A tyrosine on a loop is the landmark of this site on our target, a bacterial DNA-binding protein of the MmcQ/YjbR family. Beside it lie hydrophobic side chains and a scattering of lysines, and facing it is a helical minibinder of 73 residues. Every structure and outcome you will meet is a model's prediction, with no experiment behind it.

The target sequence: MSFSGATEEVQWEDHLLFKVGGKIFVISALDNTAENMMSMKCDPEIFDELVESEGIVPAPYLAKAKWIAVKKNCRLKPAELKALIKTSYNLVFQKLPKRVKTEIQFPS

The starting binder: QKIKKLIKKAKIFLKNASPDAEWLFEALIEILKNRDEPAWEVLMQAHNDGDFDYLSKKDLKKIKKLFEKYKQQ

A model of the two together, with the target as the first chain:
Amino acid sequence: MSFSGATEEVQWEDHLLFKVGGKIFVISALDNTAENMMSMKCDPEIFDELVESEGIVPAPYLAKAKWIAVKKNCRLKPAELKALIKTSYNLVFQKLPKRVKTEIQFPS
Amino acid sequence: QKIKKLIKKAKIFLKNASPDAEWLFEALIEILKNRDEPAWEVLMQAHNDGDFDYLSKKDLKKIKKLFEKYKQQ
């Protein structure tokens, strides 16, 4: 993980959760047969445009929360996918308490 | 068993919800039916972050009750 303070944990044996400061910023399917490969928080300003892309849809149940799901058939280059993940990380990081942000950025 | 009671409570809340809160109660019900715990946790996180503070205080209290009841499982 190239994001400060990011951790990962397996939950329910079929998902990998990526967290920063205890908050989820990516949900990843562990099952290779899963249609939705990853879900992440999206910039609200680009959400409607982005979900029109092939292989990107509103995350199940989470559309109004502005989360997207990336499918296996998406045409995203690795750098584009990384940029979406970084956006999710930043959006979630911004909501962390100031003390938690400081500790992540300046660990003892 | 506790999930069935929680779905029942959420359906009662949905029946009396403001139009702008209906989507959230509907999503929570479907998440419970499908046992999609990651999705539940994301919505609880969003609620705690204030993302739903545009909703009425009445609807927010009901949403909070559902999240609190879920944690008691």

That tyrosine is Y61. The binder's second helix and following loop gather around it, while its third helix runs across the target's W12, I24, L62 and W67 toward K23 and K95. The starting design is our first lead.

We begin in the third helix, with L to I at position 43. This binder is predicted to underperform the current lead. Both side chains rest on the target's L62, but the binder's D51 loses its salt bridge to the target's K95. Branching near the backbone may shift how the helix sits.

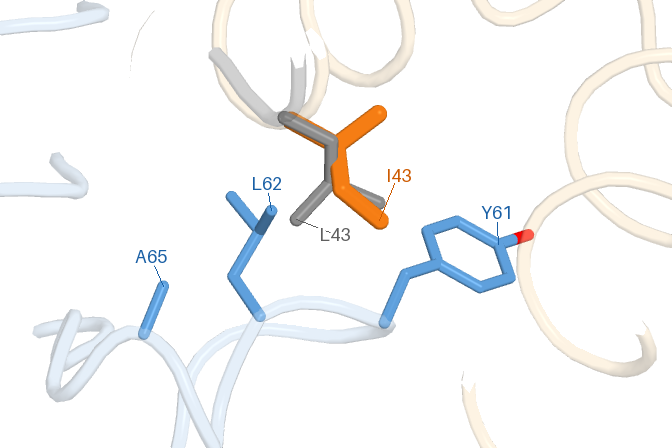
L to I at position 43 beside the target's Y61, L62 and A65, with the old side chain gray, the new one orange and target residues blue. Here and below, any dashes link polar atoms that lie close in one sampled model; only those that persist from model to model count as bonds in the text.

Next come A to L at position 27 and E to F at position 41. This variant is a far worse binder in the model than the current lead. Position 27, in the second helix, still meets the target's Y61, and position 41, in the third, still only grazes its Q11 and I24. The contacts explain little, and either substitution could be responsible.

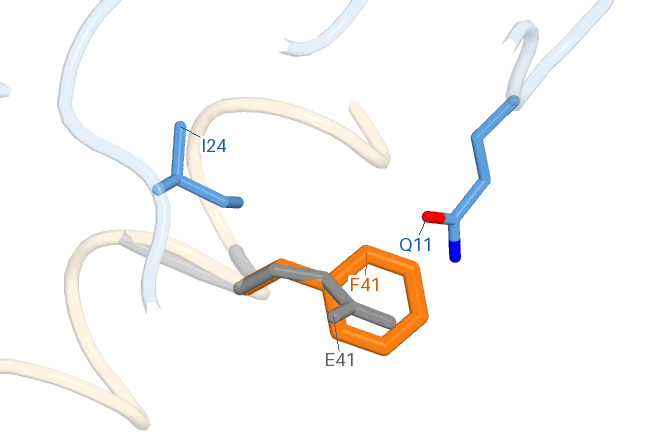
E to F at position 41, with the target's Q11 and I24.

Now take V to F at position 42. In the computed complex, this variant binds far less favorably than the current lead. Valine nestles among the target's I24, L62 and W67, whereas with phenylalanine the model cannot place the binder reliably. The ring is probably too large for that hollow.

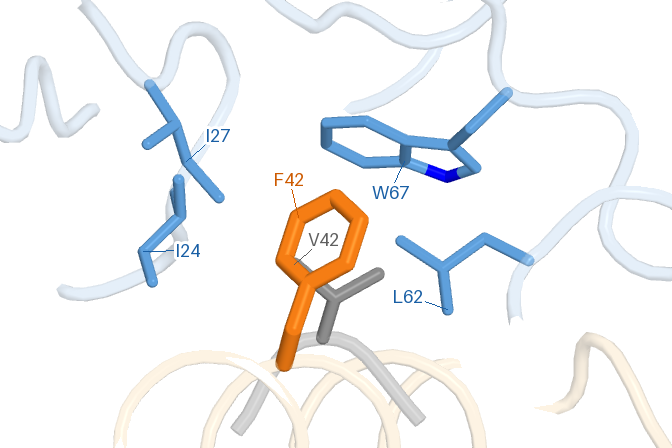
V to F at position 42, amid the target's I24, I27, L62 and W67.

Carrying P to V at position 38, the binder forms a predicted interaction about as strong as the current lead's. Near the start of the third helix, valine touches the target's W12, H15, L17 and I27, just as proline does. A compact nonpolar group seems sufficient here, and proline stays.

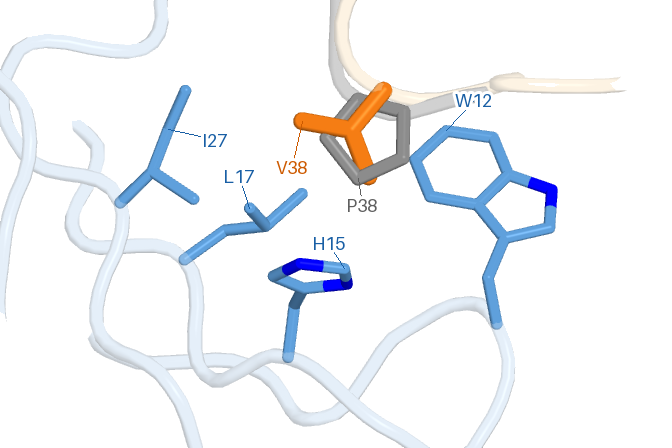
P to V at position 38, with the target's W12, H15, L17 and I27.

Against the current lead, the variant with I to Y at position 31 loses heavily on predicted affinity. Both residues reach from the second helix to the target's Y61, and new contacts even appear elsewhere. The contacts don't account for the loss, though a bulky, polar ring may fit poorly.

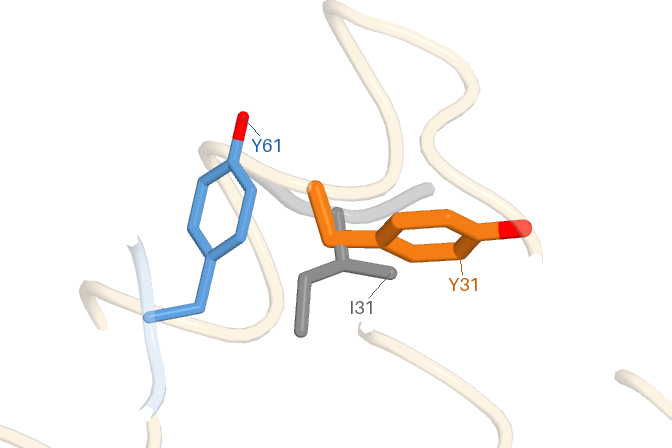
I to Y at position 31, beside the target's Y61.

So, D to Y at position 36 versus the current lead: they are expected to bind about the same. This loop residue keeps its contact with the target's Y61 and now also reaches H15. Touching more of the target brings no evident benefit, and aspartate remains.

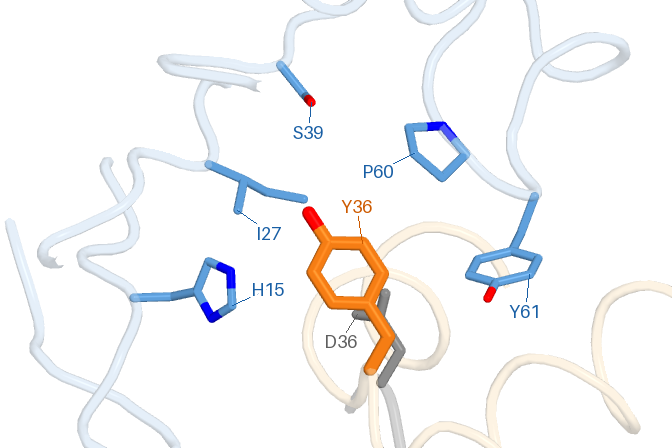
D to Y at position 36, with the target's H15, P60 and Y61 among its neighbors.

The binder with N to K at position 34 and E to R at position 41 is predicted to fall far short of the current lead. The original N34, in the second helix, hydrogen-bonds to the target's Y61; the variant has no trustworthy bound arrangement. Added positive charge may be unwelcome near a lysine-rich site, but we cannot separate the substitutions.

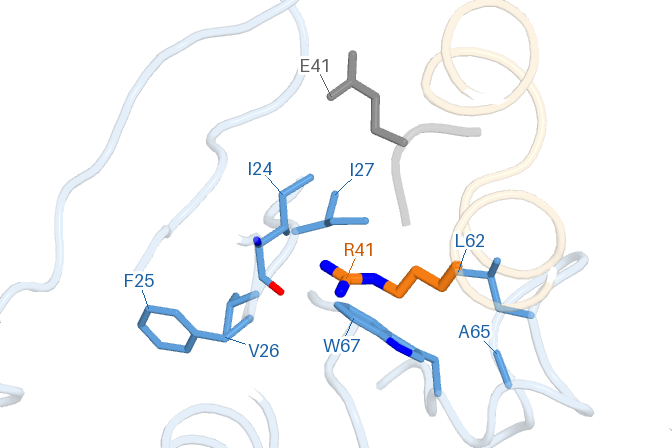
E to R at position 41, overlaid on the earlier design's pose near the target's I24, I27, L62 and W67.

With L to M at position 43, the model gives us a worse binder than the current lead. Methionine keeps the contact with the target's L62, but the binder's A27 leaves Y61, and the salt bridge to the target's K95 disappears, as it does with isoleucine. Leucine's particular shape may help seat the helix.

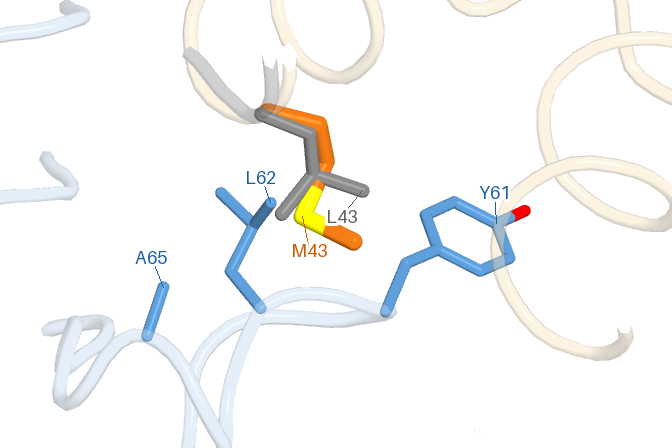
L to M at position 43, with the target's Y61, L62 and A65.

In the modelled complex, the variant with L to I at position 24 binds about as favorably as the current lead. Neither side chain at this second-helix position makes lasting contact with the target, which fits the lack of effect. We keep leucine.

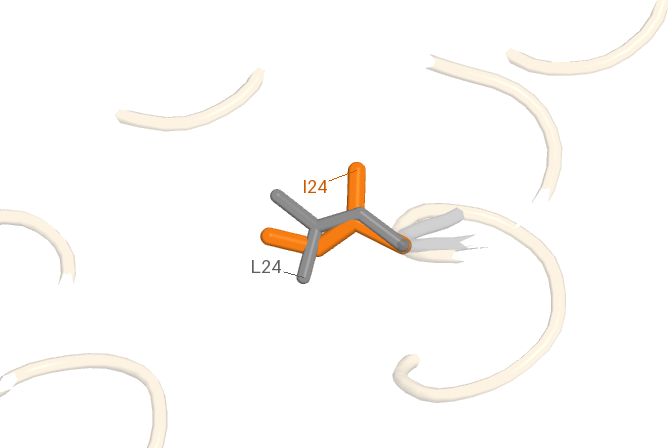
L to I at position 24, with no target residue near enough to draw.

Carrying Q to D at position 45, in the third helix, the binder forms a stronger predicted interaction than the current lead does. Aspartate gives up glutamine's hydrogen bond to the backbone of the target's I24 but stays against K23, where negative charge plausibly helps. Meanwhile, the binder's E41 gains a salt bridge to the target's K19 and settles onto I24. This variant becomes the current lead.

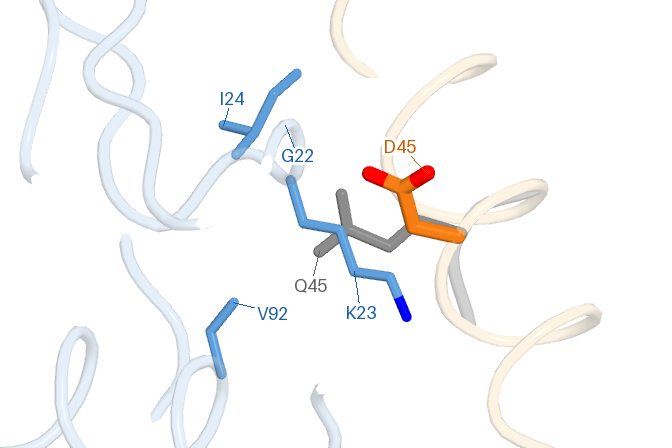
Q to D at position 45, with the target's G22, K23, I24 and V92.

Against the current lead, the variant with D to E at position 36 and E to D at position 41 loses on predicted affinity. Position 36 still touches the target's Y61, though the binder's A39 no longer does. The shorter D41 drops the salt bridge to the target's K19 and hardly reaches I24. Length may matter there, but neither substitution is tested alone.

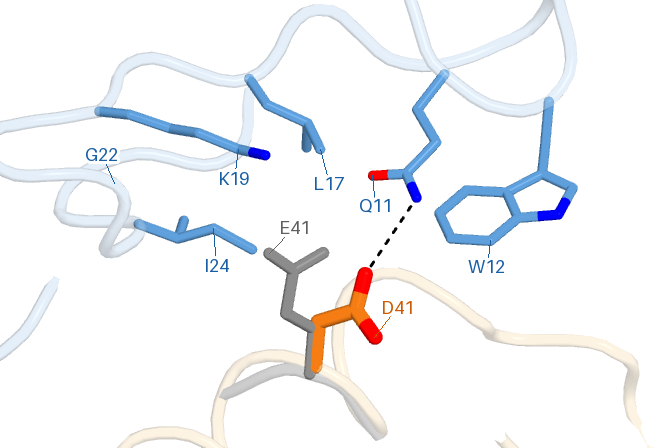
E to D at position 41, near the target's Q11, K19 and I24.

So, V to Q at position 42 versus the current lead: the variant is expected to bind far more weakly. Valine's fit against the target's I24, L62 and W67 gives way to an uncertain placement of the binder. Burying a polar amide there is probably costly, so this hollow seems selective about chemistry as well as size.

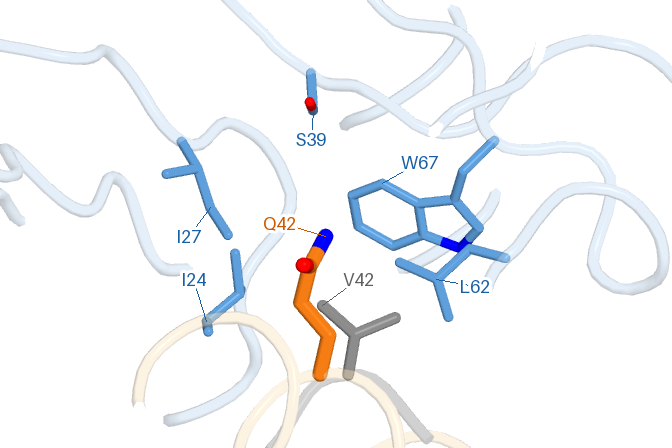
V to Q at position 42, facing the target's I24, L62 and W67.

The binder with D to N at position 51 is predicted to underperform the current lead by a wide margin. From the loop after the third helix, aspartate forms salt bridges with the target's K41 and K95; asparagine merely brushes them. Since the two side chains are nearly the same shape, charge is the likely explanation.

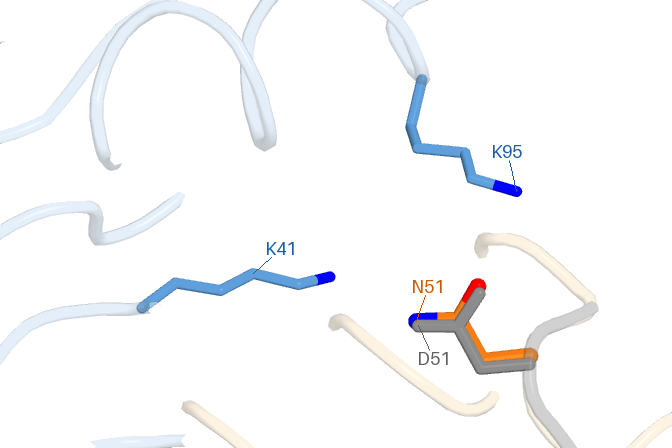
D to N at position 51, with the target's K41 and K95.

Now combine E to K at position 41 with V to I at position 42. This variant is a better binder in the model than the current lead. The new lysine trades the salt bridge with the target's K19 for a hydrogen bond to the backbone of G22, while still lying on I24. Isoleucine keeps valine's partners and may fill the hollow more snugly, although the binder's P38 and A39 shed some contacts. The credit belongs to the pair, and both go into the current lead.

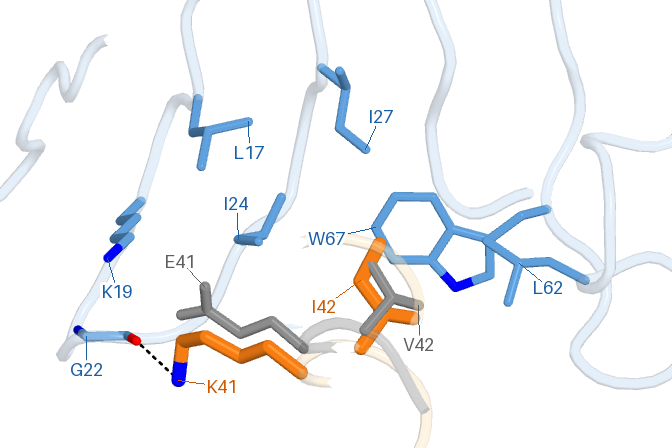
E to K at position 41 and V to I at position 42, near the target's K19, G22, I24, L62 and W67.

In the computed complex, the variant with D to W at position 45 binds far less favorably than the current lead. Tryptophan covers the target's K23 and I24, but removes the negative charge. The binder also loses its hydrogen bonds to the target's W12 and G22, and I42 parts from I24. The large ring may be wedging the helix away.

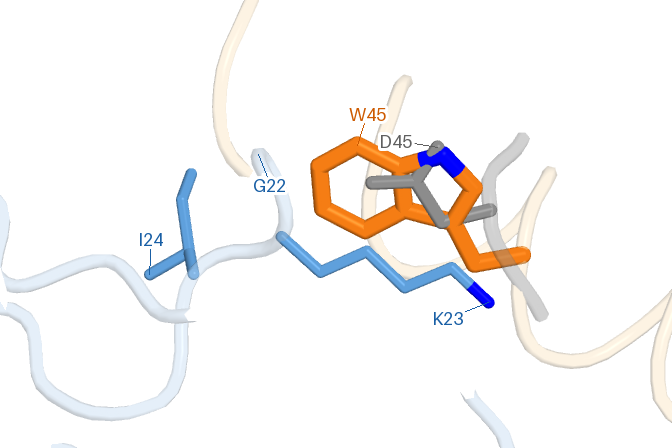
D to W at position 45, with the target's G22, K23 and I24.

Carrying E to D at position 37 and P to V at position 38, the binder forms a far weaker predicted interaction than the current lead does. Aspartate still touches the target's W12 but loses glutamate's hydrogen bond, while valine leaves W12, keeps L17 and picks up Q11 and I27. Valine alone is tolerated in the starting design, which casts suspicion on the shortened acid, though the background now differs.

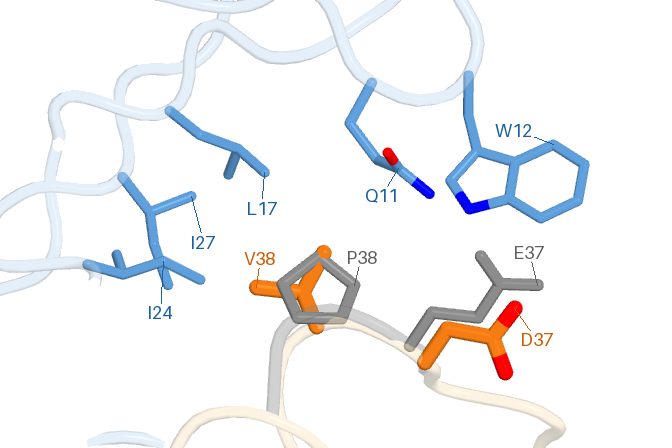
E to D at position 37 and P to V at position 38, near the target's Q11, W12, L17 and I27.

Against the current lead, the variant with N to F at position 34 and K to R at position 41 loses heavily on predicted affinity. Phenylalanine cannot make asparagine's hydrogen bond and scarcely meets the target's Y61. Arginine preserves lysine's contacts but brings its positive charge close to the target's K19, and the binder's E37 loses its hydrogen bond to W12. Either substitution could contribute.

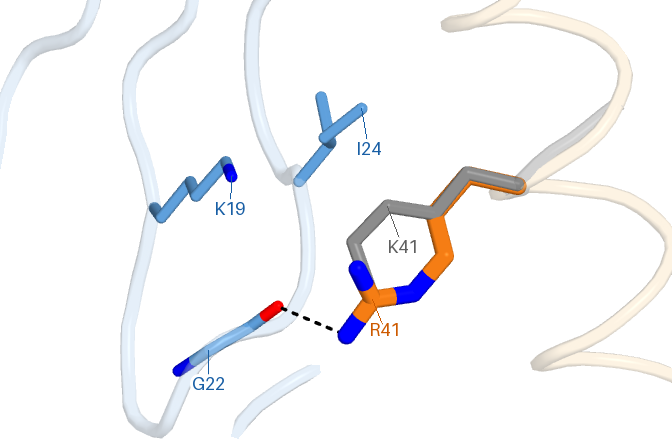
K to R at position 41, with the target's K19, G22 and I24.

The best design overall therefore carries Q to D at position 45, E to K at position 41 and V to I at position 42. It is predicted to bind far better than the start, with a confidently modelled interface.

Its sequence: QKIKKLIKKAKIFLKNASPDAEWLFEALIEILKNRDEPAWKILMDAHNDGDFDYLSKKDLKKIKKLFEKYKQQ

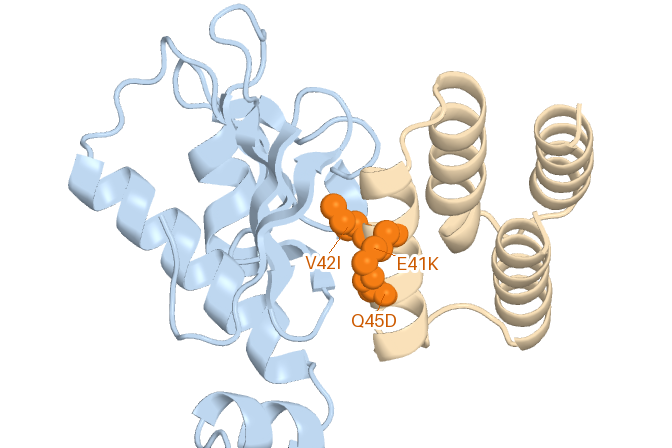
The final complex, with the target pale blue, the binder pale orange and the side chains that differ from the start as orange spheres.

What does this target want? The predictions favor a branched aliphatic side chain at binder position 42, against the target's I24, L62 and W67, with leucine beside it at 43 and a compact nonpolar residue at 38. They favor aspartate at 45, by the target's K23, and at 51, between its K41 and K95. Around the target's Y61, they support keeping the binder's I31 and, less certainly, A27 and the hydrogen bond from N34. Glutamate at 37 appears to have the reach for the target's W12, and lysine at 41 is favored in company with isoleucine at 42.

They argue against large rings at binder positions 31, 42 and 45, an amide at 42, and losing the charge at 51. Throughout, well-fitted side chains and well-placed charges seem to matter more than simply touching more of the target.